Interviewer: What is the target, and where does the binder sit?

Designer: It is a ketosteroid isomerase-related protein from the Terrabacteria group. The site spans helices, strands and loops, mixing methionines and aromatic residues with acidic ones. All structures and binding outcomes here are computed predictions, not measurements.

Interviewer: The target sequence is: MTKNQEFFQKVNEAFASGDVDFLMENLAEDIQWEMVGNQKIQGKESVMEMLEPMRGVTLKDYVTNNIITHGNVAVIEGKMTVPDDGKDKTYAFCDIYKLHKFKNGKIKELTAFLIEVDEA

The starting minibinder, our first parent sequence, is: MSRESAELLLRNVRAIKAQLEPSDVEYRANAERFIRFVEELGRTGEGNARGVSSYHFEYIGPVIMHLREKRRRQ

Here is the predicted structure of the unmutated complex.
């Protein structure tokens, strides 16, 4: 297992368990976080503010299907289900990461695709 | 989401909403929508960090950017 594969396994675990401190420690200063179809957030301070709300939220109805790494690029994809006004909504997610360098890099780009799916 | 975590997040989001003007109708509606989401999570114990992050980004992200833009122009 490569160092970057191990790193992105930890990134996935941090998102699954709300380990905001791990994520914040590993952001590049000029990080861009885009939710495709919604908006982009630029800069480490802004991204840290967007991460804080998930701190310590328990892992429930979150499934990782694949963690794929190649060089300084990674993809984490899976599914999650949350309650939404009395109904459960299931989303397929595909998060594309780019590190600022190949070794011991920090997350410089995060591009997230989030699509509601019909999962009975 | 634990009741304690939900109460903390609600306190923070309500403080953000309080900075909006009555004329910020859409931003206020976004904040109220996220508040309902968090209240449901706290009541049921459901949810996951990825989901909270996604809903916060969608509903509160625009509010935060709006408020920052107003401060920058002042």
């Amino acid at each position: 297992m490569t160092k970057n594969q191990e790193f992105f396994q930890k990134v996935n675990e941090a998102f699954a368990s709300g380990d905001v401190d791990f994520l914040m420690e590993n952001l590049a200063e000029d990080i861009q976080w885009e939710m495709v179809g919604n908006q982009k957030i630029q800069g480490k301070e802004s991204v840290m503010e967007m991460l804080e709300p998930m701190r310590g939220v328990t892992l429930k109805d979150y499934v990782t299907n694949n963690i794929i790494t190649h060089g300084n690029v990674a993809v984490i994809e899976g599914k999650m289900t949350v309650p939404d006004d009395g109904k459960d909504k299931t989303y397929a997610f595909c998060d594309i990461y780019k590190l600022h360098k190949f070794k011991n890099g920090k997350i410089k780009e995060l591009t997230a695709f989030l699509i509601e799916v019909d999962e009975a | 989401m634990s009741r304690e975590s939900a109460e903390l997040l609600l306190r923070n989001v309500r403080a953000i909403k309080a900075q909006l003007e009555p004329s910020d109708v859409e931003y206020r509606a976004n904040a109220e929508r996220f508040i309902r989401f968090v209240e449901e999570l706290g009541r049921t114990g459901e949810g996951n960090a990825r989901g909270v992050s996604s809903y916060h980004f969608e509903y509160i992200g625009p509010v935060i950017m709006h408020l920052r833009e107003k401060r920058r122009r002042q």

What does Ala49→Pro in the binder do to the interaction?

Designer: It loosens the predicted interaction greatly. Ala49, at the start of helix 3, rests against target Met54 and Val57. With proline, the binder finds no reliable placement, perhaps because the ring constrains its backbone.

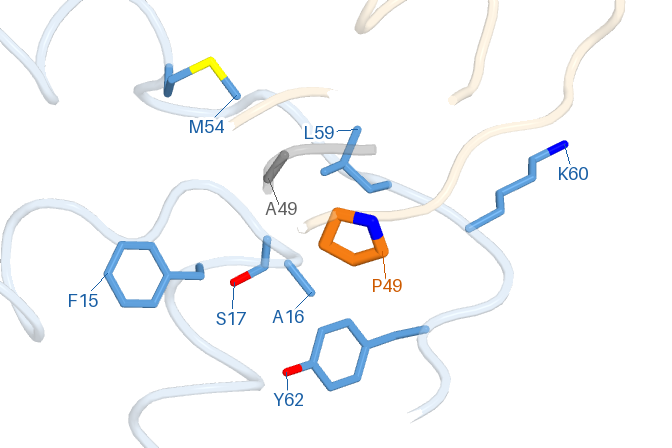
Ala49→Pro near target Met54 and Leu59, with the old side chain gray, the new one orange and target residues blue. Only one of the repeated predictions is pictured each time, with dashes for its possible hydrogen bonds; the discussion ignores those that don't recur across predictions.

Interviewer: True or false: Arg36→Met would impair recognition.

Designer: True, predicted recognition suffers. Arg36 in helix 2 forms a salt bridge with target Asp85, whereas uncharged methionine finds no lasting partner. Binder Arg33 also loses its bridge to that aspartate, suggesting that positive charge suits this acidic loop.

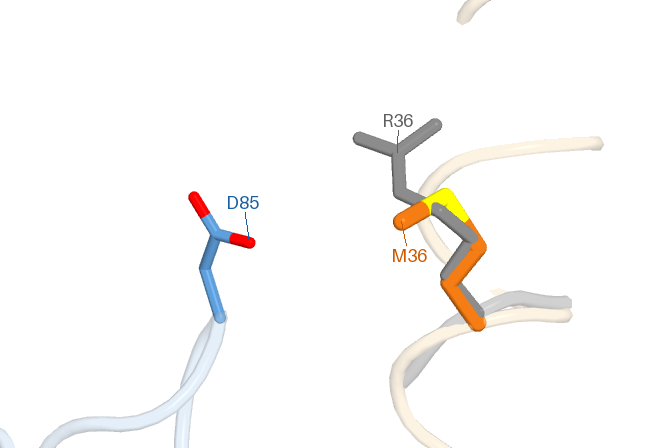
Arg36→Met beside target Asp85.

Interviewer: How does His56→Phe compare with the parent sequence?

Designer: It probably outperforms it, and is carried forward. In helix 3, histidine touches target Met50 and Pro53, while phenylalanine lies against Pro53 and Met54. A nonpolar ring plausibly suits this greasy patch better. The whole binder also shifts, bringing its Ser5 against target Val57 and Thr58.

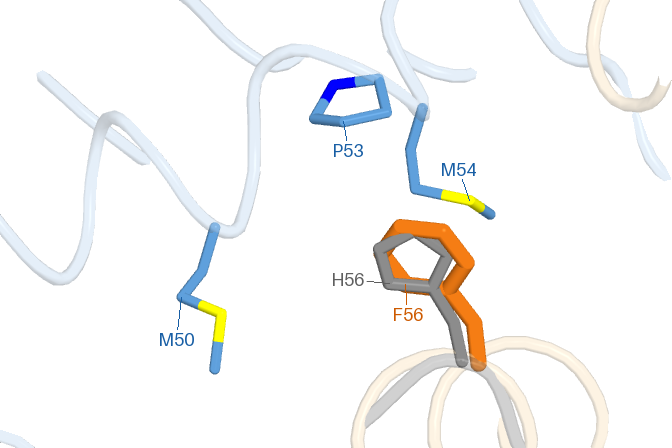
His56→Phe near target Met50, Pro53 and Met54, with the old binder laid onto the new pose.

Interviewer: Good or bad for binding: Asn48→Tyr?

Designer: Bad, in the prediction. This loop asparagine hydrogen-bonds to the backbone of target Val63 and touches Phe93. Tyrosine trades both for contact with target Thr81, which apparently does not repay the loss.

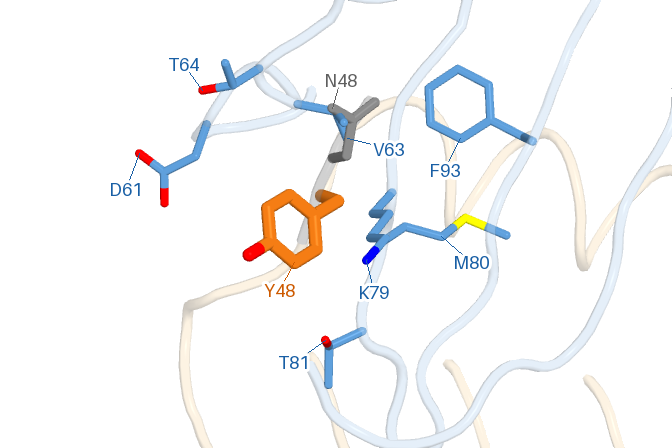
Asn48→Tyr near target Val63, Thr81 and Phe93.

Interviewer: What does Ser54→Tyr do to the interaction?

Designer: It tightens the modelled interaction and joins the parent sequence. Serine in helix 3 hardly reaches the target's strands. Tyrosine settles against target Met35, Met80, Phe93 and Leu114 and hydrogen-bonds to Asp95. It seems to fill a hydrophobic hollow while offering the acid a polar partner.

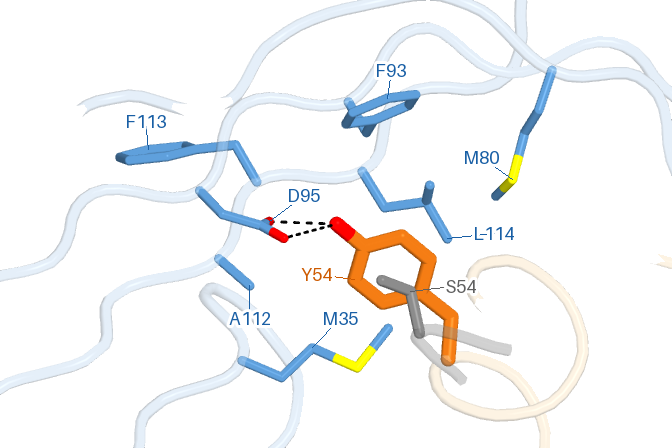
Ser54→Tyr among target Met35, Met80, Phe93, Asp95 and Leu114.

Interviewer: On this parent sequence, would Ala49→Pro impair recognition or not?

Designer: It is predicted to impair it. Proline keeps alanine's contacts, now target Ala16, Leu59 and Tyr62, but binder Asn48 loses its hydrogen bond to the backbone of target Thr81. Proline's rigidity may disturb the adjoining loop.

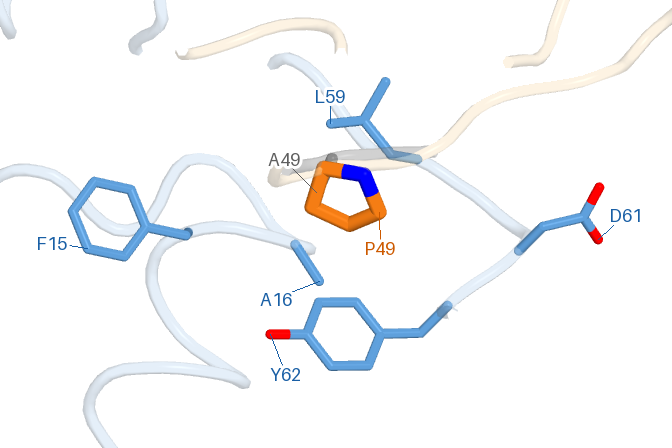
Ala49→Pro near target Ala16, Leu59 and Tyr62.

Interviewer: How does the binder fare with Asn12→Val?

Designer: It probably falls far below the parent sequence. Asn12 in helix 1 touches target Pro53 and hydrogen-bonds to its backbone. Valine's side chain cannot make that bond, and no dependable bound arrangement emerges.

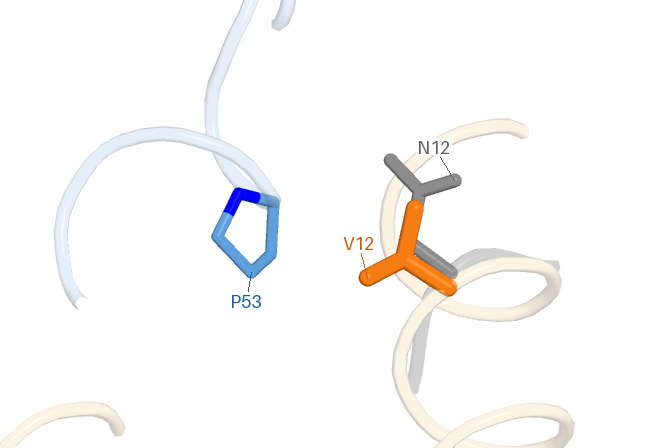
Asn12→Val beside target Pro53, with the variant laid onto the earlier design's pose.

Interviewer: Is Asn12→Leu good or bad for binding?

Designer: Very bad, as computed. Again the binder has no convincing placement. Leucine suits helices better than valine and is closer to asparagine in size, so the likelier shared problem is the missing hydrogen bond to target Pro53.

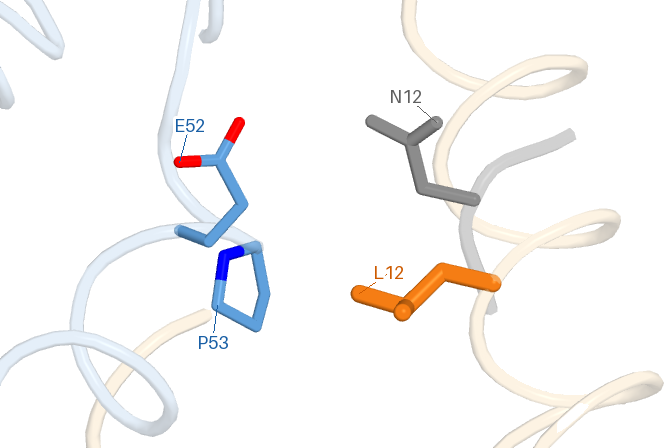
Asn12→Leu beside target Glu52 and Pro53.

Interviewer: Say what Ser53→Trp does to the interaction.

Designer: It tightens the predicted interaction and enters the parent sequence. Serine in helix 3 only grazes target Phe15 and Met54. Tryptophan presses against both, reaches Leu51 and hydrogen-bonds to the Phe15 backbone. The gain plausibly comes from pairing a broad nonpolar ring with an NH donor.

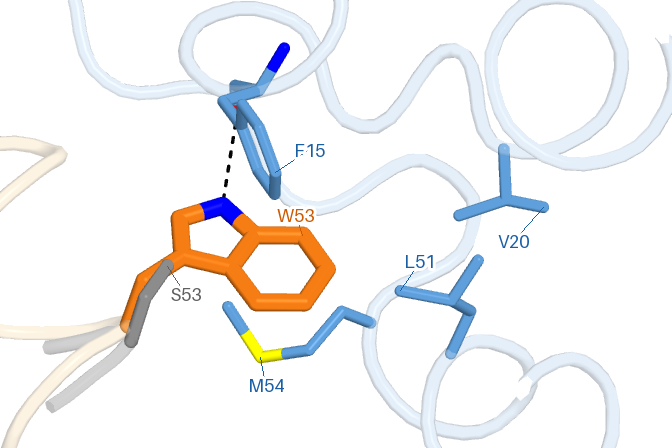
Ser53→Trp among target Phe15, Val20, Leu51 and Met54.

Interviewer: True or false: Phe37→Asp would impair recognition.

Designer: True, and the predicted damage is large. Phe37 in helix 2 covers target Val82, while aspartate merely brushes Asp85 and Gly86. Binder Tyr55 also loses its hold on target Val82 and Asp84. Removing a hydrophobic ring and placing negative charge by an acidic loop probably both hurt.

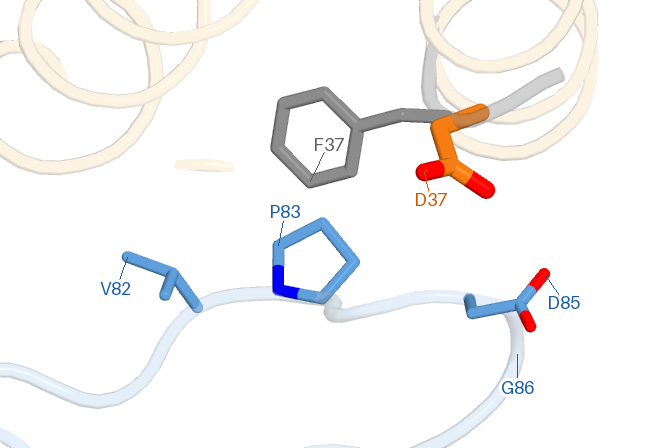
Phe37→Asp near target Val82, Asp85 and Gly86.

Interviewer: How does Gly51→Val measure up to the parent sequence?

Designer: It probably matches it, so glycine stays. Valine adds packing against target Met80, Val82 and Tyr91, but binder Tyr54 loses contact with target Met80 and Phe93. The two side chains may compete for space.

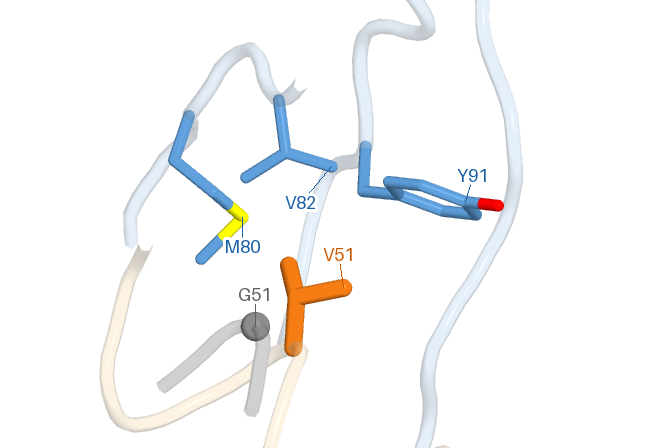
Gly51→Val near target Met80, Val82 and Tyr91.

Interviewer: Good or bad for binding: Arg68→Leu?

Designer: Neither, by prediction, and arginine stays. Late in helix 3, it forms salt bridges with target Glu45 and Glu49 and a hydrogen bond with Ser46. Leucine only touches Glu49. Binder Arg72 takes over the bond to target Ser46, which may partly compensate.

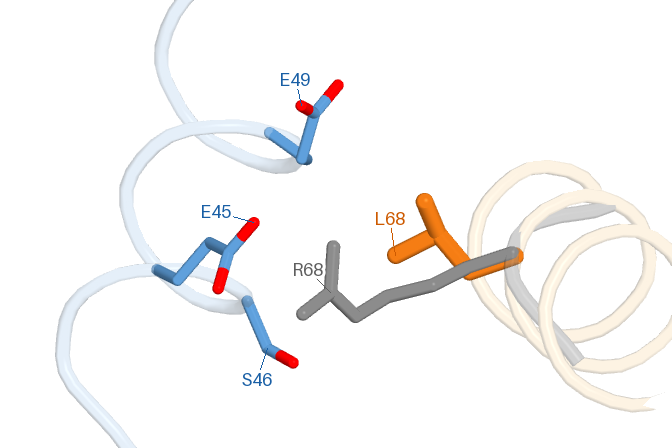
Arg68→Leu near target Glu45, Ser46 and Glu49.

Interviewer: What happens to the interaction with Tyr55→Phe?

Designer: Nothing notable; the modelled interaction holds, and tyrosine remains. Removing the hydroxyl costs hydrogen bonds to target Asp84 and Tyr91, but the ring still meets Val82 and Tyr91. The ring may be the more useful part.

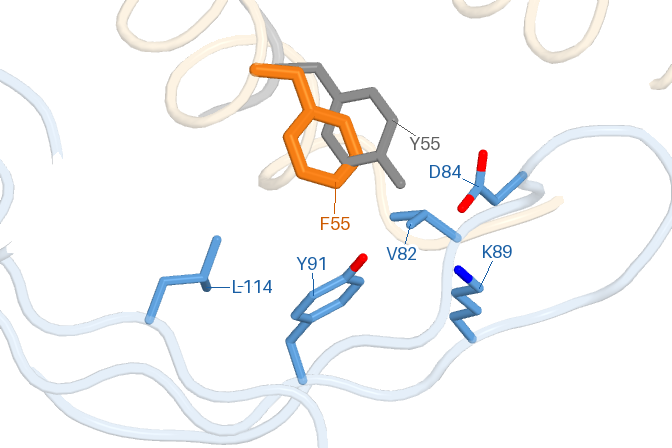
Tyr55→Phe near target Val82, Asp84 and Tyr91.

Interviewer: Would Glu58→Leu impair recognition or not?

Designer: It would not; predicted recognition stays steady, and the change is set aside. Glutamate scarcely reaches target Asn38, whereas leucine contacts both Met35 and Asn38. The contacts don't explain why this extra packing brings no gain.

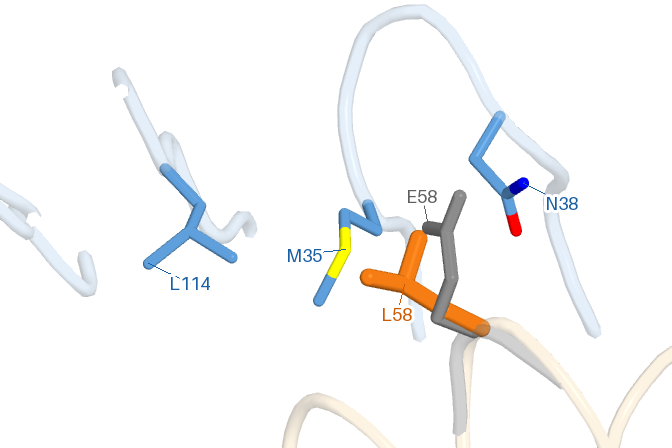
Glu58→Leu near target Met35, Asn38 and Leu114.

Interviewer: Weigh Glu40→Asn against the parent sequence.

Designer: They probably perform alike, so glutamate stays. In this pose it only skims target Pro83 through Gly86, and asparagine only skims Asp85. With so little contact, removing the charge seems to matter little.

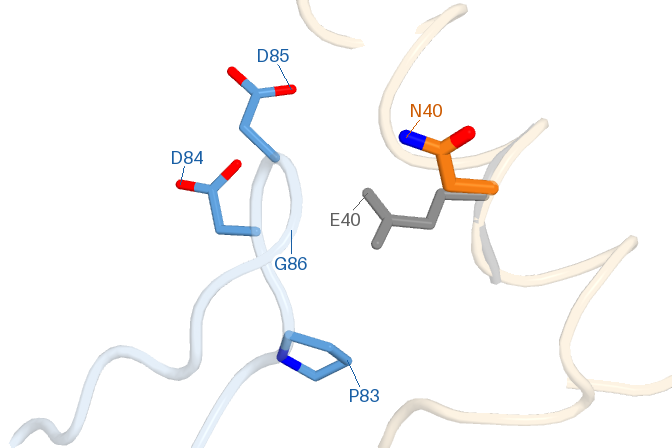
Glu40→Asn beside target Pro83, Asp84, Asp85 and Gly86.

Interviewer: Is Phe56→Tyr good or bad for binding?

Designer: Neither, as modelled, and phenylalanine is retained. Both rings lie against target Met50, Pro53 and Met54. Tyrosine adds a hydrogen bond to the Met50 backbone, which may only repay the cost of taking its hydroxyl out of water.

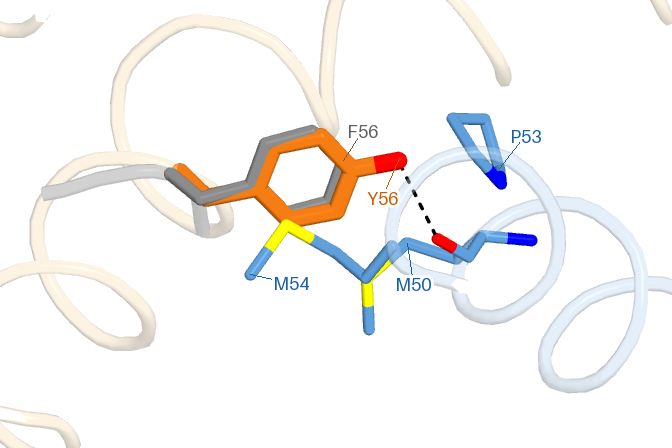
Phe56→Tyr near target Met50, Pro53 and Met54.

Interviewer: What does Glu58→Gln do to the interaction?

Designer: The predicted interaction holds, and this round leaves the parent sequence unchanged. Glutamine makes fuller contact with target Asn38 than glutamate does. Acidic, neutral polar and hydrophobic residues all fare alike here, suggesting a tolerant position.

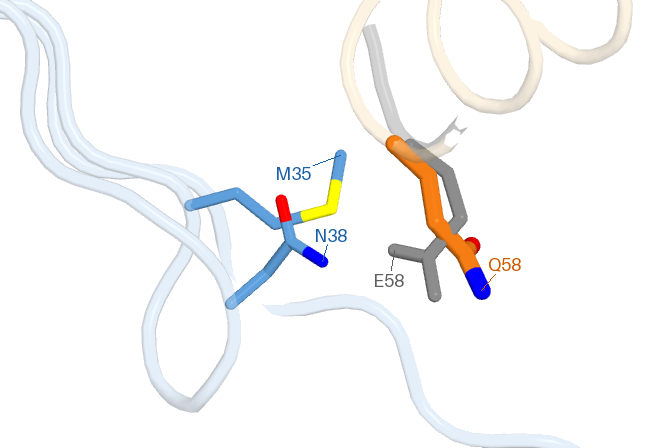
Glu58→Gln near target Met35 and Asn38.

Interviewer: Which design comes out best overall?

Designer: The one carrying Ser53→Trp/Ser54→Tyr/His56→Phe, predicted to be far better than the start, with a confidently modelled interface. Its sequence is: MSRESAELLLRNVRAIKAQLEPSDVEYRANAERFIRFVEELGRTGEGNARGVWYYFFEYIGPVIMHLREKRRRQ

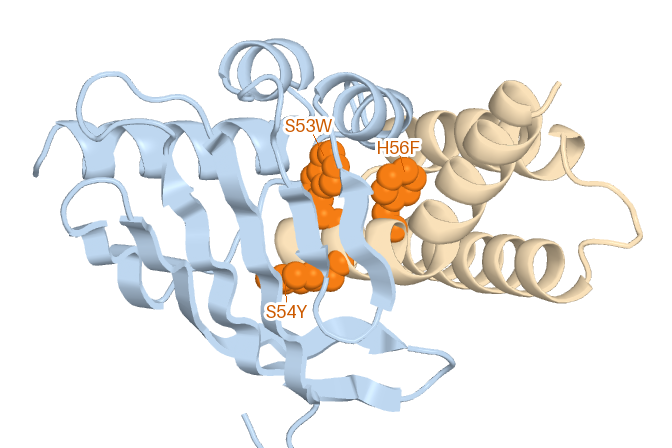
The final complex, with the target pale blue, the binder pale orange and the side chains from Ser53→Trp/Ser54→Tyr/His56→Phe as orange spheres.

Interviewer: What does this target want from a binder?

Designer: The predictions favor aromatic side chains along helix 3: Trp53 against target Phe15, Leu51 and Met54, Tyr54 reaching across the target's strands to Asp95, and phenylalanine or tyrosine at 56 against target Met50, Pro53 and Met54. Either of those two rings also serves at binder position 55.

Around that core, they favor a hydrogen-bonding asparagine at binder position 12, a hydrophobic ring at 37 and, judging from the starting pose, arginine at 36. Binder positions 40, 51, 58 and 68 tolerate the changes tried without benefiting from them. The predictions argue against proline at 49, tyrosine at 48, valine or leucine at 12, and aspartate at 37 beside the target's acidic loop.